Designing a minibinder for a Slackia equolifaciens protein

The target is a substrate-binding domain-containing protein from Slackia equolifaciens, or possibly one domain of it. The site spans exposed strand edges, neighboring helices and several loops.

Target sequence: MARLWPRMREKCPGMSMQVVTFKNTQAARNMLRNFGGEIDIVVGVYDDAFLREYGCAGVELSREPLHCAVPLESDLAHKDFISLDDLEGDSLMLIQRGWNAEIDRLRDEVRTNHPSISIVDFPQYRAEVFNQCASEGLALVSLAVWKDVHPMLKTIPTDWGITVSYGVMYAPEPSEHVGEFIAALKDELAR

Starting binder, 63 residues: KIRIFFLFLPPSLKKFLSDLGLIDDDEDSVLIEFDKDDTEDLIELIDILFPMINADDDYKIKI

The predicted pose of the binder on its target:
Amino acid sequence: MARLWPRMREKCPGMSMQVVTFKNTQAARNMLRNFGGEIDIVVGVYDDAFLREYGCAGVELSREPLHCAVPLESDLAHKDFISLDDLEGDSLMLIQRGWNAEIDRLRDEVRTNHPSISIVDFPQYRAEVFNQCASEGLALVSLAVWKDVHPMLKTIPTDWGITVSYGVMYAPEPSEHVGEFIAALKDELAR
Amino acid sequence: KIRIFFLFLPPSLKKFLSDLGLIDDDEDSVLIEFDKDDTEDLIELIDILFPMINADDDYKIKI
């Protein structure tokens, strides 16, 4: 477990910080079960279905239209927008069902109306998913906030009409310290 | 104590934590635990944890 070191204390005096890492998808998913117990706040993509499933509230940091990450050498890399028609005959990496209802609707749209698009499932967004996209010449459902994850991918807007919330999730009746943090976050967002 | 779980670290935060030696480059999901003593620390911490709040257009969605 990493410890706060002097440089961090210079930026955030009066605070100590520890970081715990999770190297695999199952360990990360198991940690979500501790929401409200050992975890106070979760950061990531969410929607109303996610909030209901985990019994939490959200603070939206940004509203993210779905983007499509493609290799720099792809014929698609020159496009201003990626349509589903552009992907016919190609492979599209999609996060497995159950994480986001809007992405699940995209999956159903592809299966029904664009059957020539091969769906490549993955269990969780991780750097290795972006590495696979680049090395195998695939397309990946992504976001603008992730444009710098992989240097050999270009992240292009889509015309799919789908947005997701990226933000902070927390239990509705947080502790005093967590509530103060959420209030401070909301104040920063309002500036 | 505040315990924040990042499902997938934003690239800039990942670089920040990696430069501090707190994580390896192959670590994408992390739990950050911290204690706080005052509100000014919260503002600076928020700027470190959530770089997209004050980011340029690269993090914002335009339609």
């Amino acid at each position: 477990m990493a410890r706060l070191w002097p440089r961090m204390r210079e930026k955030c005096p009066g605070m100590s910080m520890q970081v715990v890492t999770f190297k695999n998808t199952q360990a990360a998913r198991n940690m979500l079960r501790n929401f409200g117990g050992e975890i106070d706040i979760v950061v990531g993509v969410y929607d109303d279905a996610f909030l209901r499933e985990y019994g939490c509230a959200g603070v939206e940091l940004s509203r993210e239209p779905l983007h499509c990450a493609v290799p720099l050498e792809s014929d698609l890399a020159h496009k201003d927008f990626i349509s589903l028609d552009d992907l016919e005959g190609d492979s599209l990496m999609l996060i497995q069902r159950g994480w986001n209802a809007e992405i699940d609707r995209l999956r159903d749209e592809v299966r029904t109306n664009h059957p020539s698009i091969s769906i490549v499932d993955f269990p969780q967004y991780r750097a290795e998913v972006f590495n696979q996209c680049a090395s195998e010449g695939l397309a990946l459902v992504s976001l603008a906030v992730w444009k710098d994850v992989h240097p050999m991918l270009k992240t292009i807007p889509t015309d799919w009409g789908i947005t997701v919330s990226y933000g902070v999730m927390y239990a509705p009746e947080p502790s005093e310290h967590v509530g103060e943090f959420i209030a401070a976050l909301k104040d920063e967002l309002a500036r | 104590k505040i315990r924040i779980f990042f499902l997938f670290l934003p690239p800039s935060l990942k670089k920040f934590l990696s430069d501090l030696g707190l994580i390896d480059d192959d670590e994408d999901s992390v739990l950050i635990e911290f204690d706080k003593d005052d509100t000014e620390d919260l503002i600076e911490l928020i700027d470190i944890l959530f770089p997209m709040i004050n980011a340029d257009d690269d993090y914002k969605i335009k339609i």

Every structure and binding effect described here is predicted by computation, and none is measured in a laboratory. Each trial alters the template, the best design so far. Mutated residues are the binder's, and the residues they touch are the target's.

Trial 1. Leu22 touches Ala2 and Val19, Ile23 touches Thr21, Leu31 pairs with Val20 and rests on Phe22, and Glu44 meets Lys11 and Cys12. What do p.Leu22Val, p.Ile23Tyr, p.Leu31Met and p.Glu44Asp do? Result: The variant scores far below the template. Met31 keeps the backbone pairing and Asp44 forms a salt bridge with Lys11, but Val22 loses Ala2, and binder Glu27 loses its bonds to Thr21 and Lys23. A disturbed binder loop may be responsible.

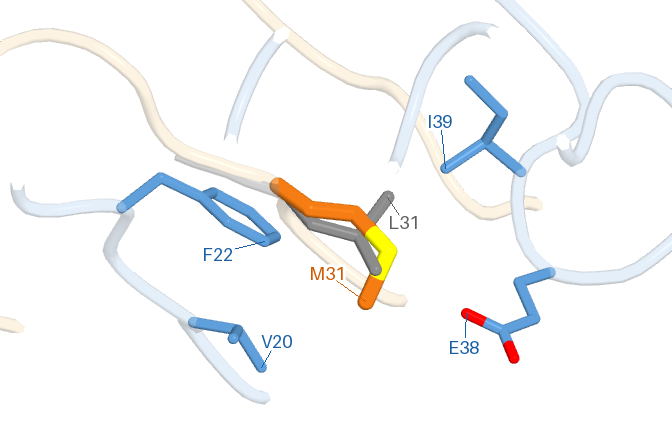
Binder p.Leu31Met near target Val20 and Phe22, with the old side chain gray, the new one orange and target residues blue. These views use one predicted model apiece and draw its polar contacts as dashes; only those that persist from model to model count as bonds in the text.

Trial 2. Tyr59 lies on Val145, and Ile61 on Arg63 and Pro65. How do the smaller side chains of p.Tyr59Leu and p.Ile61Val fare? Result: The pair is expected to hurt. Leu59 keeps Val145 and adds Glu64, but Val61 makes no lasting contact, suggesting a looser hold by the binder's tail.

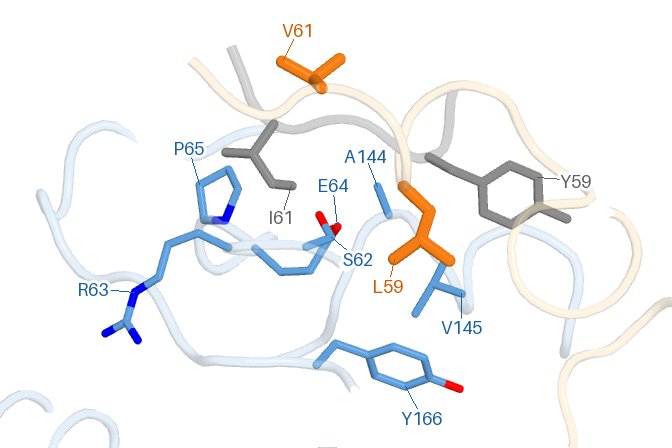
Binder p.Tyr59Leu and p.Ile61Val near target Arg63, Glu64, Pro65 and Val145.

Trial 3. Leu7 touches Leu32 and Val42 and hydrogen-bonds through its backbone to Val43 and Gln124. Leu20 touches Trp5, Ile61 touches Arg63 and Pro65, and Asp37 has no stable partner. What follows from p.Leu7Pro, p.Leu20Lys, p.Asp37Lys and p.Ile61Leu? Result: The variant scores about level with the template, which stays. Pro7, lacking a backbone NH, keeps only its Val42 contact, Leu61 moves to Ser62, and neither lysine engages the target. The lost contacts appear dispensable in this combination.

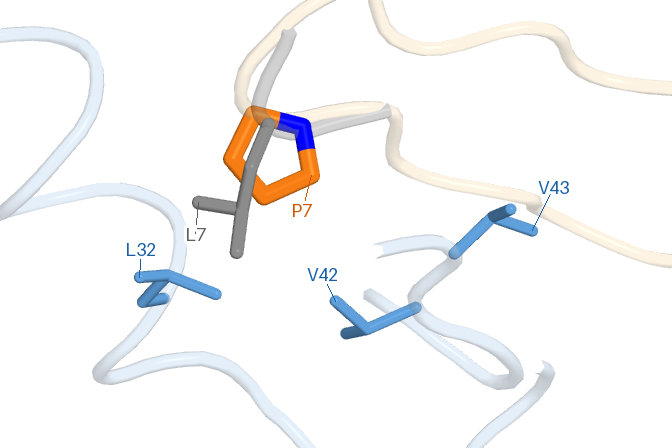
Binder p.Leu7Pro near target Leu32, Val42 and Val43.

Trial 4. Phe5 sits among Phe22, Ala28, Met31, Leu32 and Ile39, its backbone paired with Ile41 and Val43. Ile61 rests on Arg63 and Pro65. What happens with p.Phe5Arg and p.Ile61Ser? Result: This design scores far below the template and yields no reliable binding pose. Burying arginine's charge in a hydrophobic pocket is the likely problem, though Ser61 may contribute.

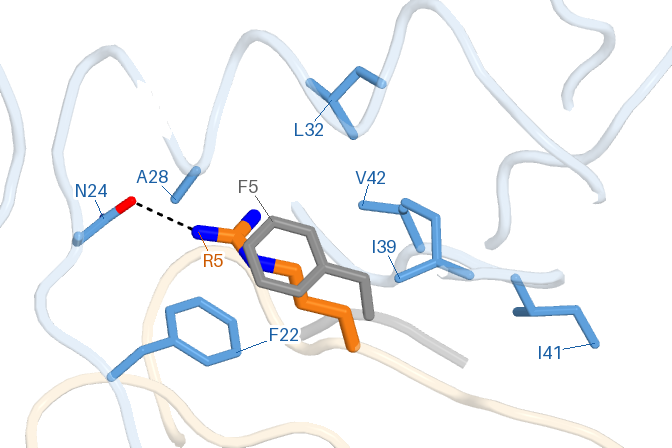
Binder p.Phe5Arg near target Phe22, Ala28, Leu32 and Ile39.

Trial 5. Leu7 touches Leu32 and Val42, Asp41 grazes the stretch from Cys12 to Met15, and Glu44 meets Lys11 and Cys12. Phe50 nestles among Val43, Leu61, Val168, Phe181 and Leu185. How do p.Leu7His, p.Asp41Asn, p.Glu44Gln and p.Phe50Ala compare? Result: They are expected to hurt greatly. The binder shifts, His7 keeps only Leu32, and Ala50 merely brushes Leu189. Asn41 and Gln44 both contact Cys12, but probably cannot make up for the vacated hydrophobic pocket.

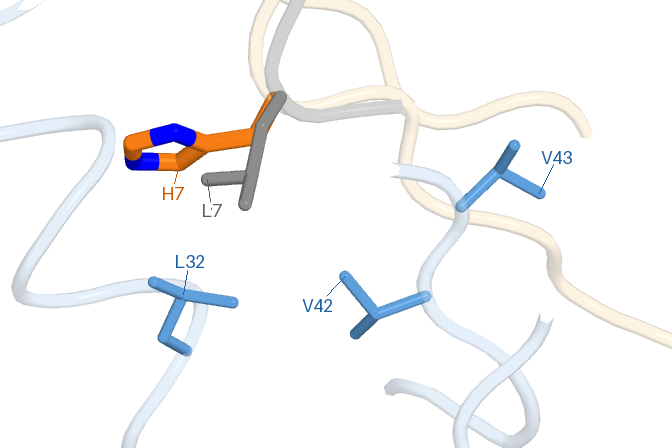
Binder p.Leu7His near target Leu32, Val42 and Val43.

Trial 6. Phe50 occupies that pocket, and Tyr59 touches Val145. What is the effect of p.Phe50Lys with p.Tyr59Phe? Result: The design falls far below the template. In a shifted pose, Lys50 forms a salt bridge with Glu188 and Phe59 loses hold of the target. An exposed charge pair seems a poor substitute for a buried ring.

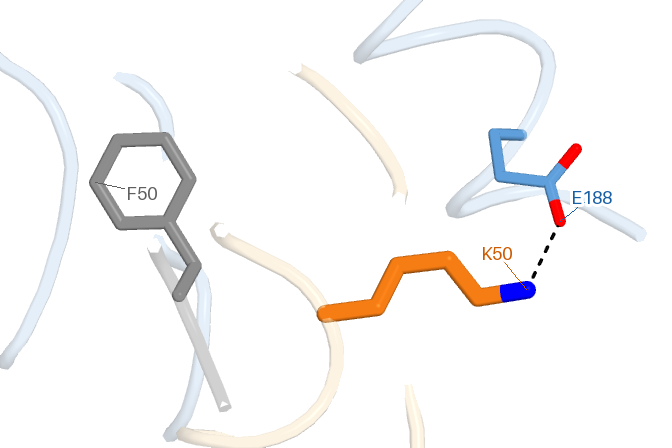
Binder p.Phe50Lys near target Glu188, with the old binder laid onto the new pose.

Trial 7. Pro11 rests on Asp148 and Val149, and Phe50 in its hydrophobic pocket. What comes of p.Pro11Trp and p.Phe50Leu? Result: Together they are expected to hurt. Trp11 keeps proline's contacts and adds a backbone hydrogen bond to Val145, while Leu50 reaches only Leu61. Leucine probably underfills the pocket, although tryptophan's bulk could also matter.

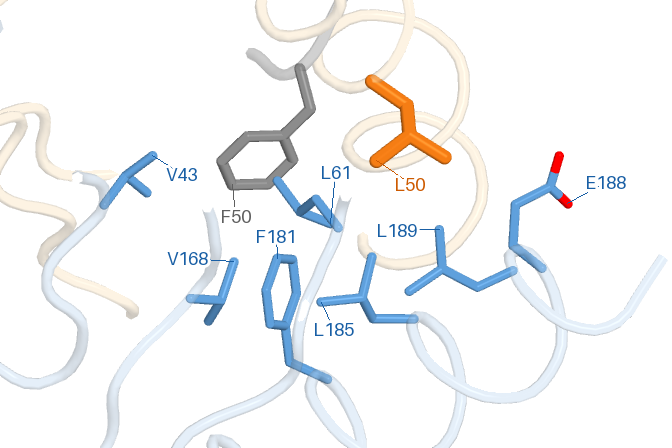
Binder p.Phe50Leu near target Val43, Leu61, Val168, Phe181 and Leu185.

Trial 8. Leu20 touches Trp5, while Glu27 hydrogen-bonds to Thr21 and forms a salt bridge with Lys23. Where do p.Leu20Ala and p.Glu27Leu leave the design? Result: It scores far below the template. Ala20 loses contact, and Leu27 leans on Thr21 without either polar bond. Since losing the Trp5 contact is tolerated in trial 3, suspicion falls more on Leu27.

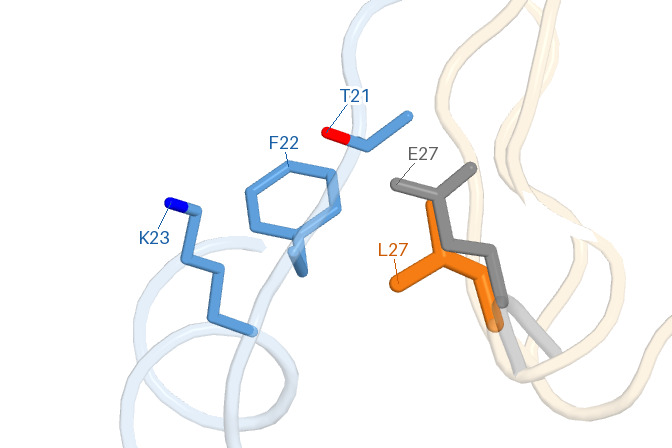
Binder p.Glu27Leu near target Thr21, Phe22 and Lys23.

Trial 9. Arg3 forms a salt bridge with Asp40 and hydrogen bonds to the Gly37 and Glu38 backbone. Leu20 touches Trp5, Leu22 touches Ala2 and Val19, and Val30 touches Val19 and Thr21. What do p.Arg3Leu, p.Leu20Met, p.Leu22Gly and p.Val30Gln produce? Result: The set is expected to hurt badly, and no dependable pose emerges. Leucine cannot supply arginine's polar bonds, and Gly22 and Gln30 remove hydrophobic cover from Val19. Either loss could be the cause.

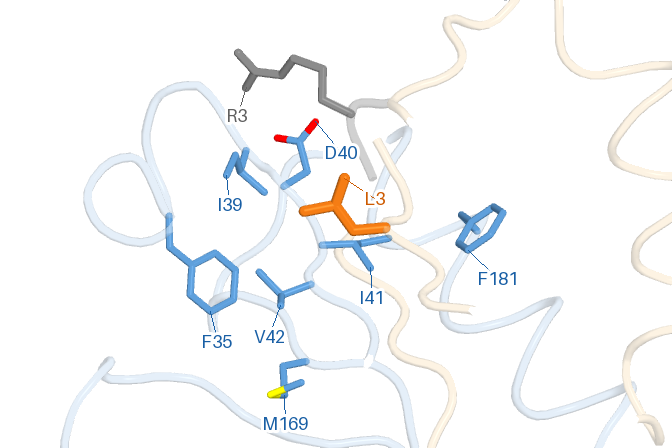
Binder p.Arg3Leu near target Ile39, Asp40 and Ile41, with the variant laid onto the earlier pose.

Trial 10. Phe8 lies among Tyr125, Arg126, Phe130, Trp146 and Val149, and Leu49 touches Phe181. How do p.Phe8Lys and p.Leu49Ile perform? Result: The variant scores far below the template, with its placement uncertain. A positive charge in an aromatic pocket beside Arg126 is a likelier cause than the conservative change to isoleucine.

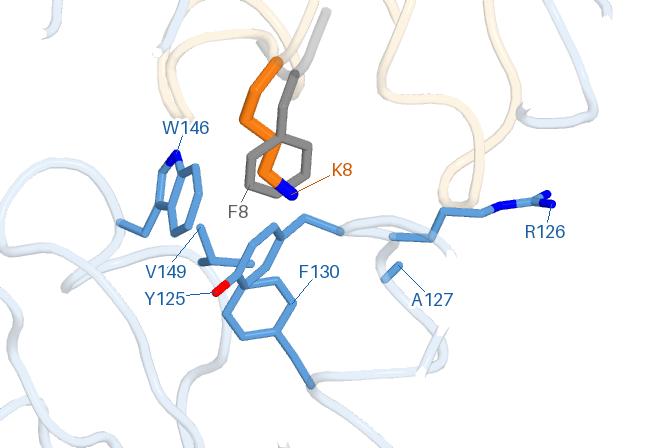
Binder p.Phe8Lys near target Tyr125, Arg126, Phe130, Trp146 and Val149.

Trial 11. Leu22 touches Ala2 and Val19, Leu31 touches Phe22, Phe34 covers Met15 and Met17, and Phe50 fills its pocket. What about p.Leu22Phe, p.Leu31Val, p.Phe34Met and p.Phe50Tyr? Result: The combination is expected to hurt severely. The pose changes, with binder Phe22 reaching Met17, Val31 adding Ile39 and Met34 keeping only Met15. Tyr50 leaves the pocket for Leu189, perhaps because its hydroxyl fits poorly inside.

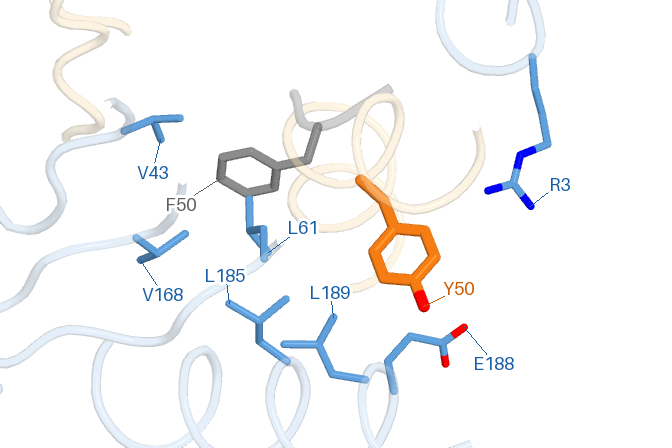
Binder p.Phe50Tyr near target Val43, Leu61, Val168, Leu185 and Leu189.

Trial 12. Ile4 sits against Ile41 and Phe181, while Asp58 only skims Ala144. What do p.Ile4Lys and p.Asp58Phe bring? Result: The design scores far below the template and has no trustworthy pose. Lysine between hydrophobic residues probably disrupts the binder's first strand, though Phe58 is not tested separately.

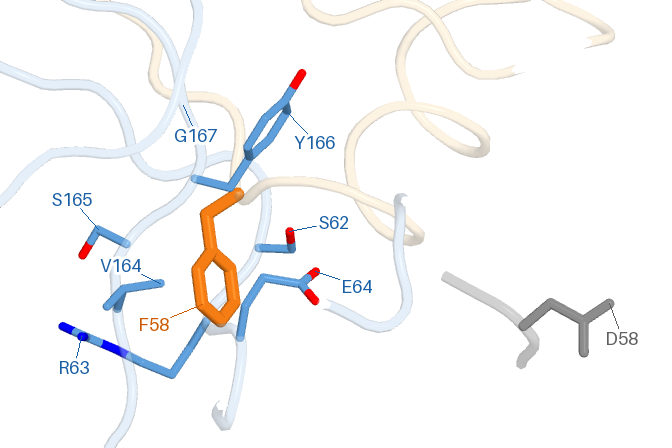
Binder p.Asp58Phe near target Ser62, Arg63, Glu64 and Tyr166, with the variant laid onto the earlier pose.

Trial 13. Leu9 has no stable partner, and Leu45 touches Cys12 and Met15. What changes with p.Leu9Val and p.Leu45Asn? Result: The variant scores above the template and replaces it, carrying both mutations forward. Val9 still makes no lasting contact, while Asn45 touches Met8 and hydrogen-bonds to Lys11. Binder Leu13 and Phe16 find new contacts around Trp5, Pro6 and Arg9, as binder Glu27 loses its salt bridge. A better fit along this target helix may explain the gain, but neither mutation is isolated.

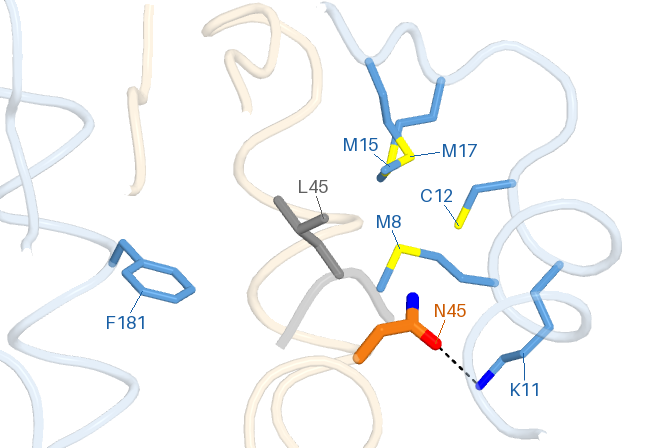
Binder p.Leu45Asn near target Met8, Lys11, Cys12 and Met15.

Trial 14. Asp28 forms a salt bridge with Arg126 and hydrogen bonds with the Phe22 and Ala127 backbone. Asp58 grazes Ala144 and Lys147. What do p.Asp28Glu and p.Asp58Ser do? Result: They are expected to make little difference, so the template stands. Glu28 keeps the bonds to Arg126 and Ala127, and Ser58 has no stable partner. Either acid seems to serve at position 28.

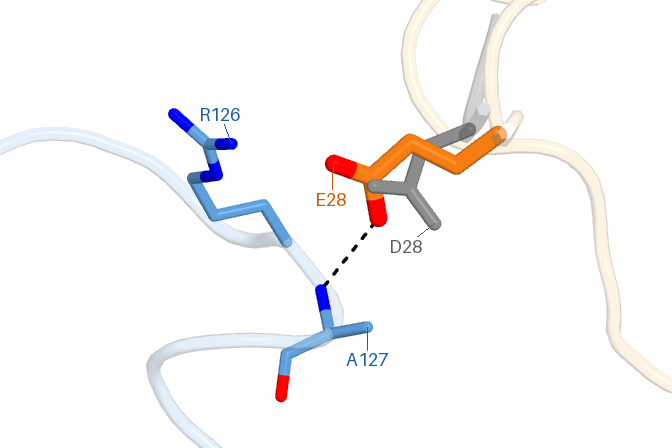
Binder p.Asp28Glu near target Arg126 and Ala127.

Trial 15. Phe8 fills the aromatic pocket, Pro11 rests on Asp148 and Val149, Asp47 brushes Leu4, and Ile53 touches Leu61 and Leu189. How do p.Phe8Met, p.Pro11Ser, p.Asp47Glu and p.Ile53Val fare? Result: The variant roughly ties with the template and is not adopted. Met8 and Val53 preserve the old contacts, Ser11 hydrogen-bonds to the backbone from Val145 to Val149, and Glu47 forms a salt bridge with Lys11. Binder Asp28 loses its salt bridge, so gains and losses may cancel.

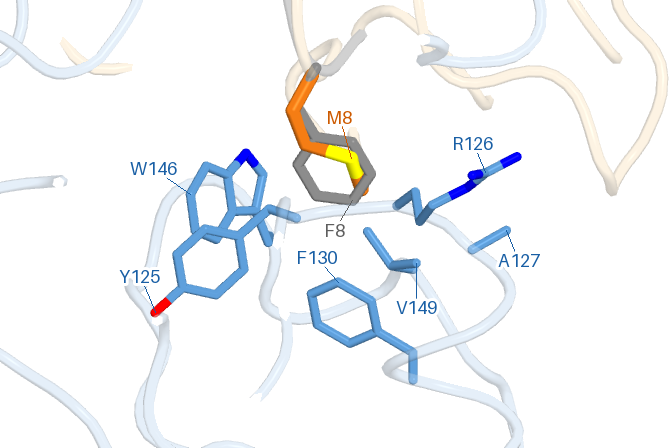
Binder p.Phe8Met near target Tyr125, Arg126, Phe130, Trp146 and Val149.

Trial 16. Leu7 touches Leu32 and Val42 and pairs with Val43, and Ser29 pairs with Phe22. Pro11 rests on Asp148 and Val149, and Ile53 on Leu61 and Leu189. What follows from p.Leu7Pro, p.Pro11Ser, p.Ser29Gln and p.Ile53Val? Result: The set is expected to help, and all four are kept. Pro7 retains Val42, Val53 retains both partners, and Gln29 moves to Arg126. Ser11 hydrogen-bonds to the backbone of Val145, Asp148 and Val149, as proline cannot. This may contribute, but Ser11, Pro7 and Val53 also occur in tied variants, so credit belongs to the combination.

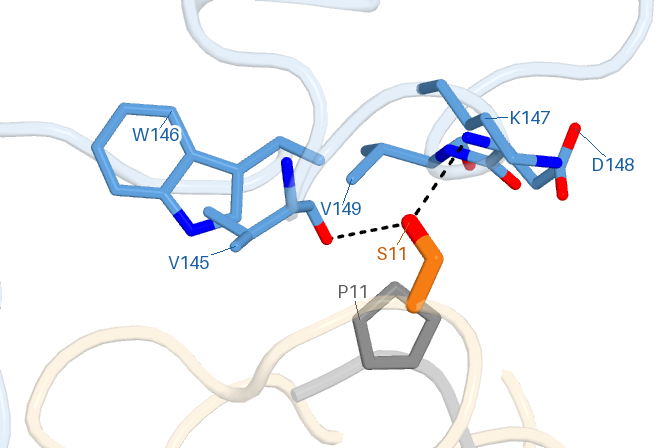
Binder p.Pro11Ser near target Val145, Trp146, Asp148 and Val149.

The trial 16 design is the best overall. It scores above the start, has a confidently predicted interface, and carries p.Leu7Pro, p.Leu9Val, p.Pro11Ser, p.Ser29Gln, p.Leu45Asn and p.Ile53Val.

Final binder: KIRIFFPFVPSSLKKFLSDLGLIDDDEDQVLIEFDKDDTEDLIENIDILFPMVNADDDYKIKI

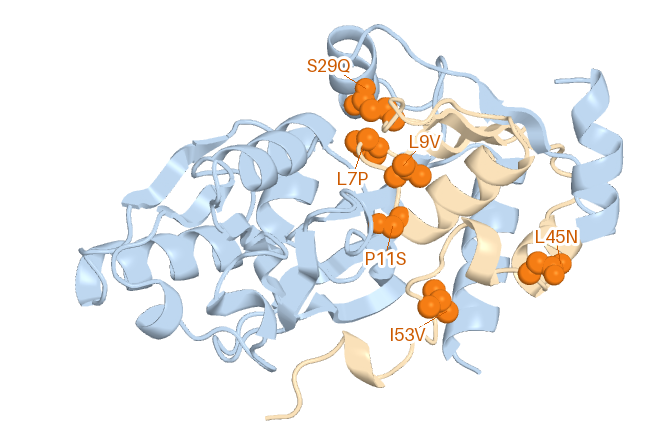
The final complex, with the target pale blue, the binder pale orange and side chains that differ from the start as orange spheres.

The predictions favor binder strands that pair with the target's edges at Asp40 to Val43 and Gln18 to Val20, anchored by hydrophobic side chains. On the binder, that means Ile4 against target Ile41 and Phe181, Phe5 beside target Phe22, phenylalanine or methionine at position 8 near target Trp146, and Phe50 in the pocket lined by target Val43, Leu61 and Leu185. Around these, they favor polar binder residues: Arg3 for target Asp40, Ser11 for the target loop around Asp148, Glu27 for target Thr21, and an acid at position 28 for target Arg126. Since mutations always come in groups, each preference is an inference. The predictions argue against charges at binder positions 4, 5, 8 and 50, against replacing binder Phe50 even with leucine or tyrosine, and against trading binder Arg3 or Glu27 for a hydrophobic residue.